The target is a bacterial HicB-like antitoxin domain-containing protein.

Target sequence: MKFSMGQRQETIYSYTVLFEPAEEGGYVVHVPSLPGCVTQGETFEEARAMAEDVIQLYIETLKDSGDDVPVERENIIVSRVATKIFA

Starting nanobody, numbered sequentially along the chain: EVQLVESGGGLVQAGGSLRLSCAASGRTTTRGAGGWFRQAPGKERTFVARIKKESGDTYYADSVKGRFTISRDNAKNTVYLQMNSLKPEDTAIYYCAAVFKKDDPYFSLYWGQGTQVTVSS

None of these binders has been made or tested, so every structure and binding effect here is a prediction.

What happens with asparagine in place of Lys101, histidine in place of Ser108 and isoleucine in place of Leu109, all in the binder's CDR3?

Prediction: The design ranks far worse than the starting sequence and has no reliable docked structure. Neutral asparagine cannot keep Lys101's salt bridge to target Asp67. Leu109 rests on target Val54 and pairs backbone to backbone with Gly36, which isoleucine's branch near the main chain might disturb.

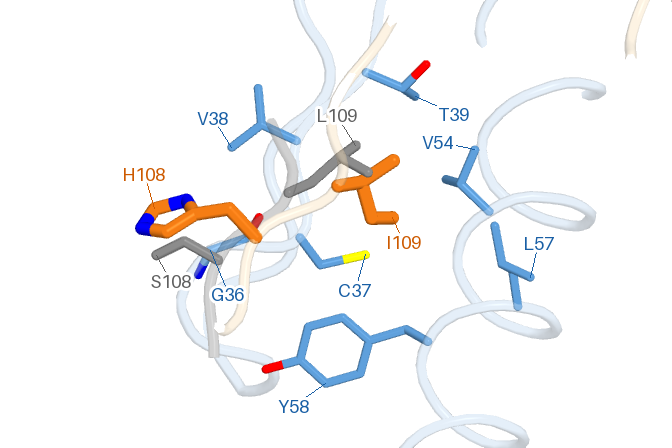
Ile109 and His108 near target Gly36 and Val54, with old side chains gray, new ones orange and target residues blue. Each close-up shows one of several predicted models, with close polar atoms joined by dashes; the text follows the consensus of the predictions, so the two can differ.

How about glutamate in place of Val99 and histidine in place of Ser108?

Prediction: A large predicted loss, with no dependable pose. Val99, in CDR3, lies against Leu57, Tyr58 and Thr61 on a target helix. Burying a charge on that largely nonpolar patch is probably costly, though the histidine may contribute.

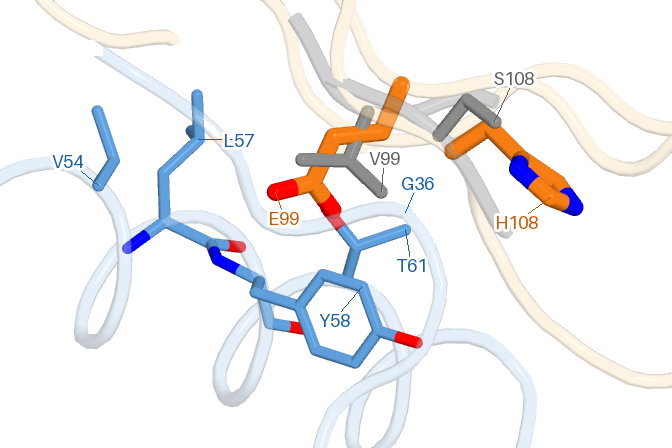
Glu99 and His108 with target Gly36, Leu57, Tyr58 and Thr61.

What does glycine in place of both Glu54 (CDR2) and Ser108 do, alongside alanine in place of Phe107 (CDR3)?

Prediction: It scores below the parent sequence, and its placement is uncertain. Phe107 spreads over target Tyr58, Thr61, Leu62, Ser65 and Asp67, a surface alanine is too small to cover. Glycine also removes the side chain that Glu54 lays against target Asp64.

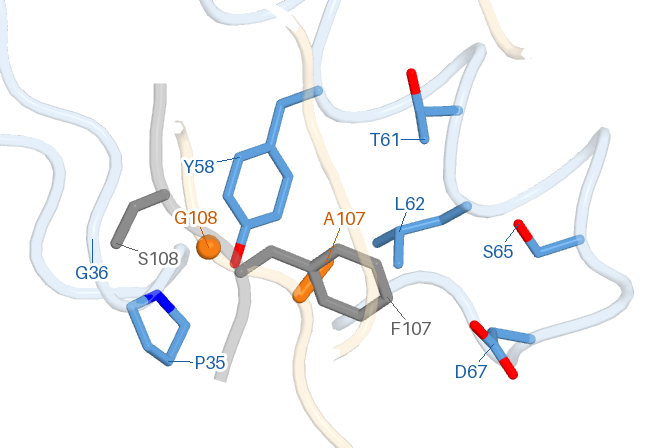
Ala107 and Gly108 near target Gly36, Tyr58, Thr61 and Leu62.

And valine in place of Arg31 and alanine in place of Gly32 in CDR1, with leucine in place of Phe107 and methionine in place of Leu109?

Prediction: Predicted affinity is much lower, and no convincing complex emerges. The CDR1 residues only graze the target, while Phe107 and Leu109 pack against it. Their replacements stay hydrophobic, so shape may matter too, but no mutation can be singled out.

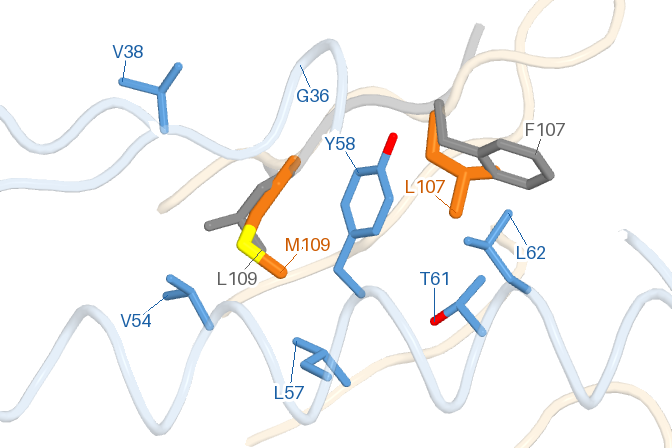
Leu107 and Met109 with target Val54, Tyr58, Thr61 and Leu62.

What about alanine in place of Thr30 and lysine in place of Arg31, both in CDR1?

Prediction: This pair ranks far worse, without a settled pose. Both original residues merely brush target Ser65, so the contacts don't explain the drop.

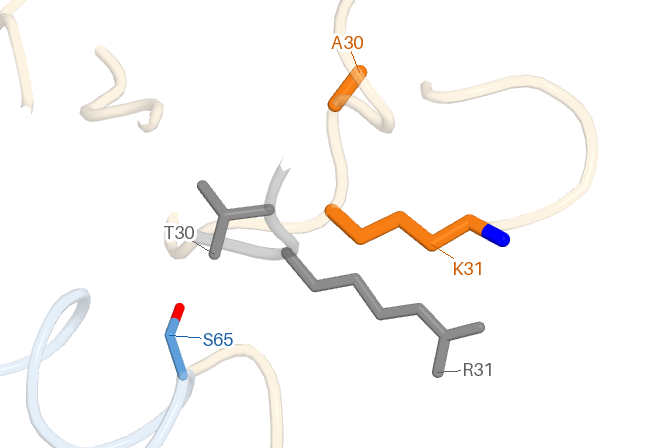
Lys31 and Ala30 near target Ser65.

How does glutamine fare in place of both Thr30 and Val99?

Prediction: It is predicted to bind much worse and cannot be placed reliably. Thr30 is peripheral, but Val99 covers target Leu57 and Tyr58. Even an uncharged amide may suit that patch poorly, since burial can leave it without hydrogen-bond partners.

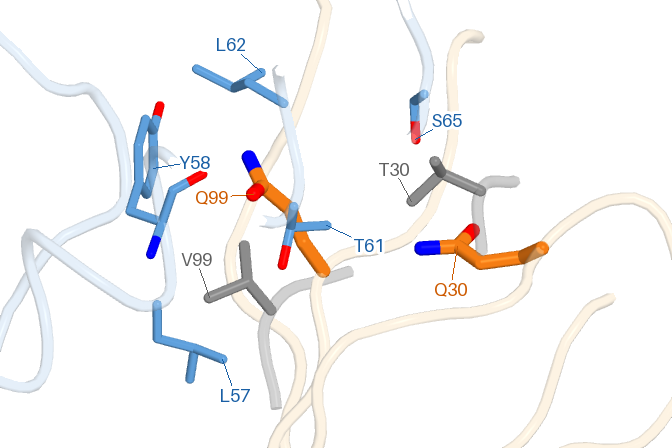
Gln99 and Gln30 with target Leu57, Tyr58, Thr61 and Ser65.

What comes of proline in place of Arg31, lysine in place of Arg50, asparagine in place of Tyr59 and tyrosine in place of Leu109?

Prediction: The design scores far below the parent sequence, its pose unresolved. Arg50, in CDR2, hydrogen-bonds to target Gln56 and forms a salt bridge with Glu60, while Tyr59 has no lasting contact. Lysine keeps the charge, so a constrained CDR1 or crowding near target Val54 could also be responsible.

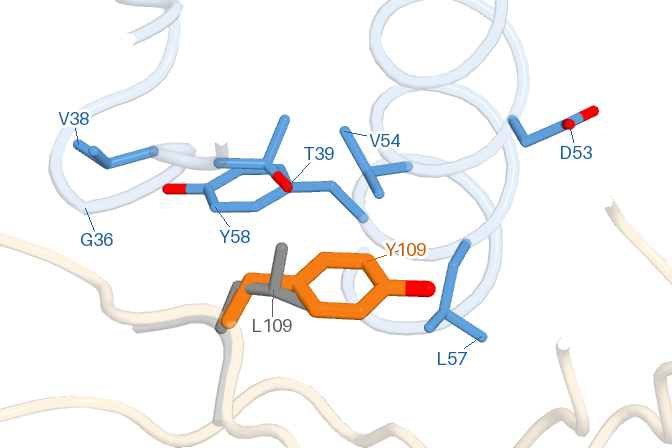
Tyr109, overlaid on the parent's pose, near target Gly36, Val54 and Leu57.

What follows from leucine in place of both Lys52 and Val99, asparagine in place of Glu54 and arginine in place of Lys101?

Prediction: The design ranks better and becomes the parent sequence. In CDR2, Leu52 keeps the contact with target Glu60 and adds Asp64. Asn54 and the unchanged Ser55 now hydrogen-bond to that aspartate, and removing Glu54's negative charge plausibly eases repulsion there.

In CDR3, Leu99 covers the same helical patch as valine, and Arg101 keeps the salt bridge to target Asp67. The binder gives up Arg50's bond to Gln56 and Phe107's contact with Asp67. Credit belongs to the four mutations together.

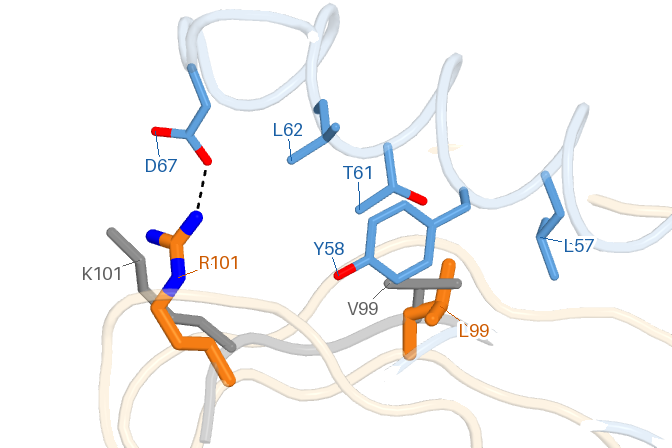
Leu99 and Arg101 with target Leu57, Tyr58, Thr61 and Asp67.

What about leucine in place of Ala33, threonine in place of Asn54 and isoleucine in place of Leu99?

Prediction: Predicted affinity falls sharply, and the docking is unreliable. Ala33, in CDR1, sits against target Leu57 and hydrogen-bonds to Thr61 through its backbone, perhaps leaving little room for leucine. Threonine could also upset Asn54's bonds to target Asp64.

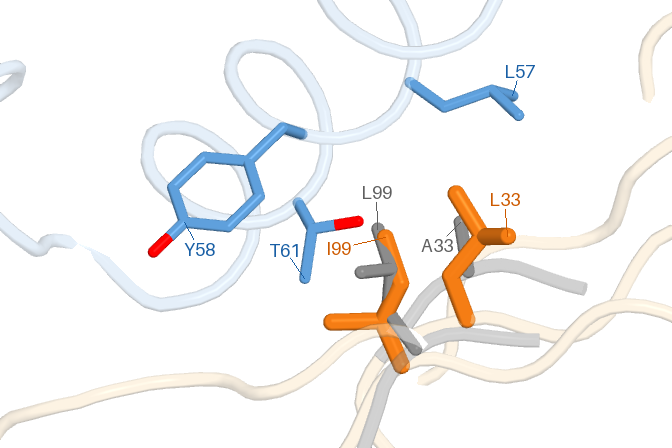
Ile99 and Leu33 beside target Leu57, Tyr58 and Thr61.

How does the binder respond to serine in place of Asp57, glycine in place of Pro105 and asparagine in place of Ser108?

Prediction: A predicted gain, and all three mutations join the parent sequence. Binder positions 57 (CDR2) and 105 (CDR3) hold no steady contact before or after, and 108 still just skims target Gly36. The contacts offer no explanation, though shedding a negative charge may help against this acidic surface.

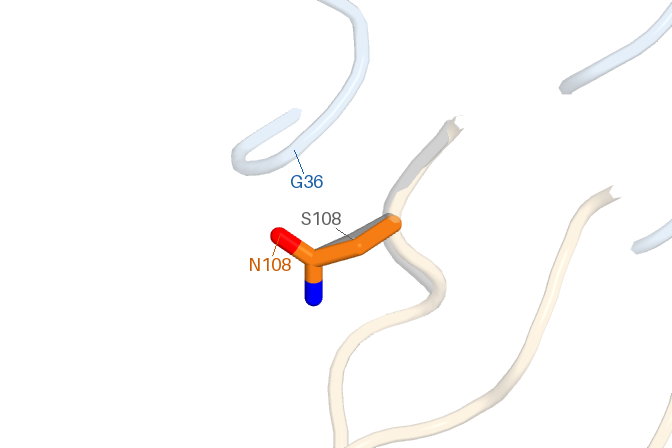
Asn108 near target Gly36.

What happens with proline in place of both Ala33 and Leu52, arginine in place of Lys53 and histidine in place of Tyr106?

Prediction: It ranks far worse, with no trustworthy pose. Ala33 and Lys53 make backbone hydrogen bonds to target Thr61 and Asp64, and Tyr106 rests on target Pro35. Proline restricts the backbone and lacks an amide hydrogen, so it could disrupt either CDR1 or CDR2.

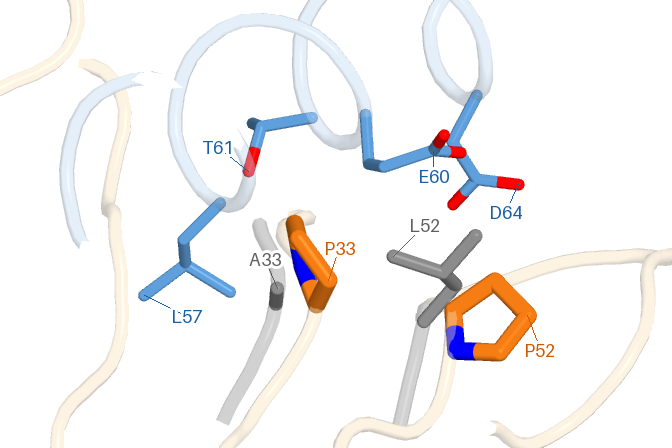
Pro33 and Pro52 with target Leu57, Glu60, Thr61 and Asp64.

And lysine in place of Arg50, leucine in place of Lys53, tyrosine in place of Phe107 and tryptophan in place of Leu109?

Prediction: The design is predicted to bind worse, despite some new contacts. Lys50 keeps the salt bridge to target Glu60, Tyr107 hydrogen-bonds to Ser65 and Asp67, Trp109 reaches Cys37 and Leu57, and binder Arg31 pairs with Asp67. However, the backbone bonds from binder positions 53, 107 and 109 to target Asp64, Tyr58 and Gly36 disappear, as does Leu99's contact with Leu57. The larger side chains may compromise the close fit.

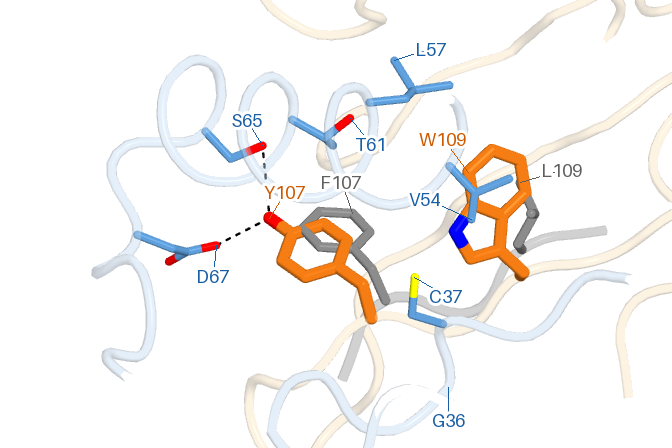
Tyr107 and Trp109 with target Cys37, Val54, Leu57, Ser65 and Asp67.

What is the effect of arginine in place of Gly32, leucine in place of Ala33, lysine in place of Asn54 and tyrosine in place of Leu99?

Prediction: A large predicted loss, leaving the complex undefined. Gly32, Ala33 and Leu99 all lie near target Thr61, so enlarging them together probably crowds the helix. Lysine also removes Asn54's amide beside target Asp64.

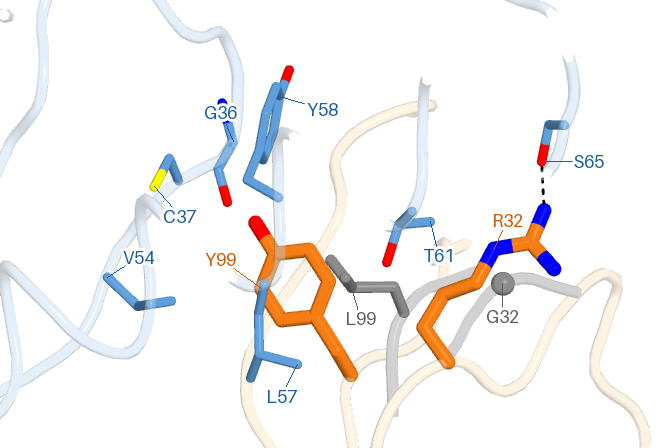
Tyr99 and Arg32 near target Leu57, Tyr58 and Thr61.

How about isoleucine in place of Leu52, lysine in place of Asn54 and aspartate in place of Asn108?

Prediction: It scores far below the parent sequence and finds no clear pose. Leu52 and Asn54 both meet target Asp64. Lysine offers a complementary charge but may fit less well than a short amide, and Asp108 adds negative charge near an acidic target.

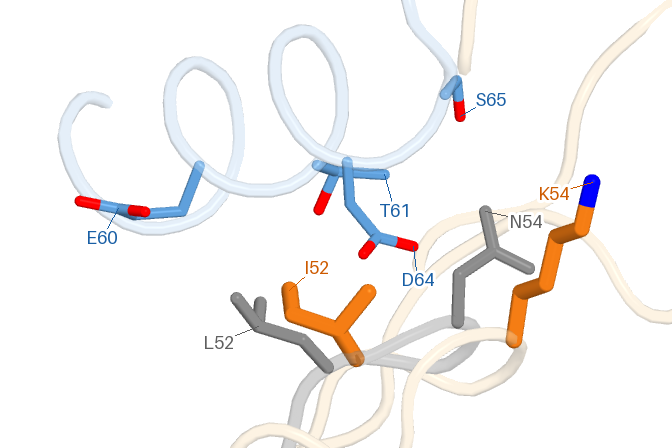
Ile52 and Lys54 with target Glu60, Thr61, Asp64 and Ser65.

What comes of tyrosine in place of Leu52, proline in place of Ser55, isoleucine in place of Leu99 and phenylalanine in place of Tyr106?

Prediction: Predicted affinity is far lower, and the model cannot settle on a placement. Ser55 bonds to target Asp64 through both backbone and side chain, and proline can donate neither hydrogen bond. The other mutations also alter contacting residues, so the cause stays uncertain.

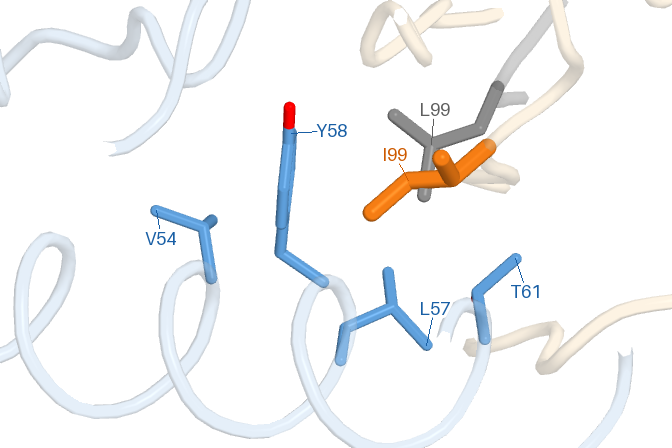
Ile99 with target Val54, Leu57, Tyr58 and Thr61.

What about serine in place of Thr30 and isoleucine in place of Phe100?

Prediction: The design ranks about level with the parent sequence, which is retained. Neither the CDR1 nor the CDR3 position steadily touches the target, before or after.

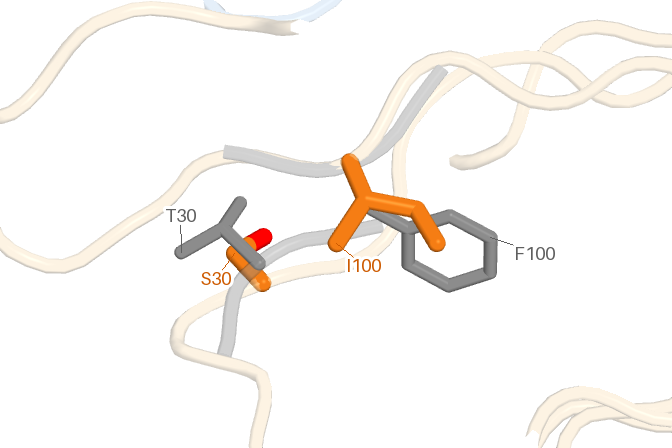
Ser30 and Ile100, with no target residue close enough to draw.

How does serine in place of Asn54 fare with tyrosine in place of Asn108 and glutamate in place of both Leu99 and Leu109?

Prediction: It is predicted to bind much worse, with no credible pose. The two leucines cover target Val54, Leu57 and Tyr58. Glutamates there would probably bury charge on a nonpolar stripe flanked by acidic residues.

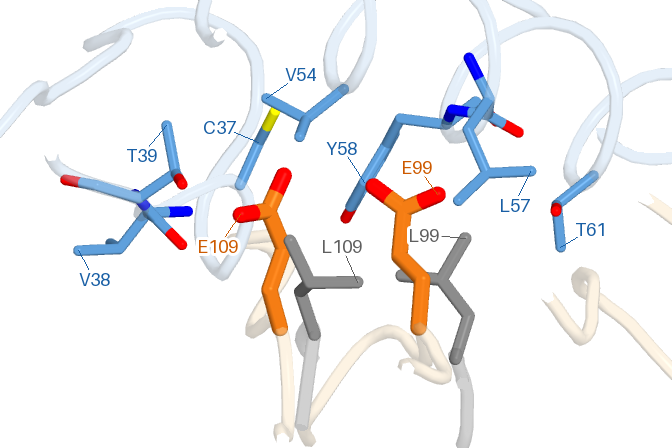
Glu109 and Glu99, overlaid on the parent's pose, near target Val54, Leu57 and Tyr58.

What happens with isoleucine in place of Arg31 and tryptophan in place of Lys53?

Prediction: The design scores above the parent sequence and replaces it. Position 31 has no steady contact either way, and Trp53 only brushes target Asp64, losing Lys53's backbone bond. The contacts don't account for the gain.

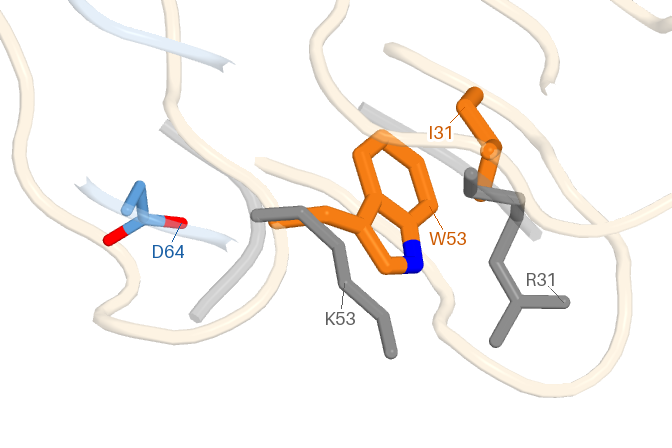
Trp53 and Ile31, with target Asp64.

That design is the best overall. It ranks far above the start, with moderate confidence in its predicted interface.

Final sequence: EVQLVESGGGLVQAGGSLRLSCAASGRTTTIGAGGWFRQAPGKERTFVARILWNSGSTYYADSVKGRFTISRDNAKNTVYLQMNSLKPEDTAIYYCAALFRKDDGYFNLYWGQGTQVTVSS

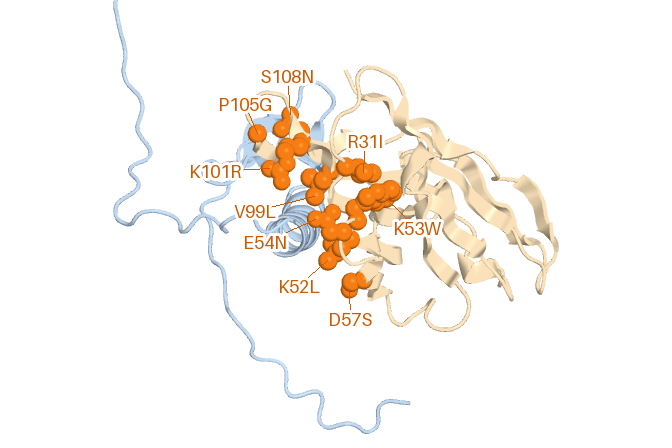
The final complex, with the target pale blue, the binder pale orange and side chains that differ from the start as orange spheres.

The predictions favor a binder that covers the nonpolar face of the target's helix. Leucine at binder position 99 meets Leu57, Tyr58 and Thr61, phenylalanine at 107 spans Tyr58 to Ser65, and leucine at 109 rests on Val54 while its backbone pairs with Gly36. A small Ala33 fits against target Thr61, Tyr106 covers Pro35, and framework Phe37, Arg45 and Trp111 gather at Met50.

Around that core, the favored binder matches the target's acidic residues: Arg50 with Glu60, Arg101 with Asp67, and the short polar Asn54 and Ser55 with Asp64, beside a packing Leu52.

The predictions argue against polar or charged residues at binder position 99, charge or bulky rings at 109, smaller residues at 107, larger ones at 33, and proline at 33, 52 or 55. Because the mutations always came in groups, each of these preferences remains an inference.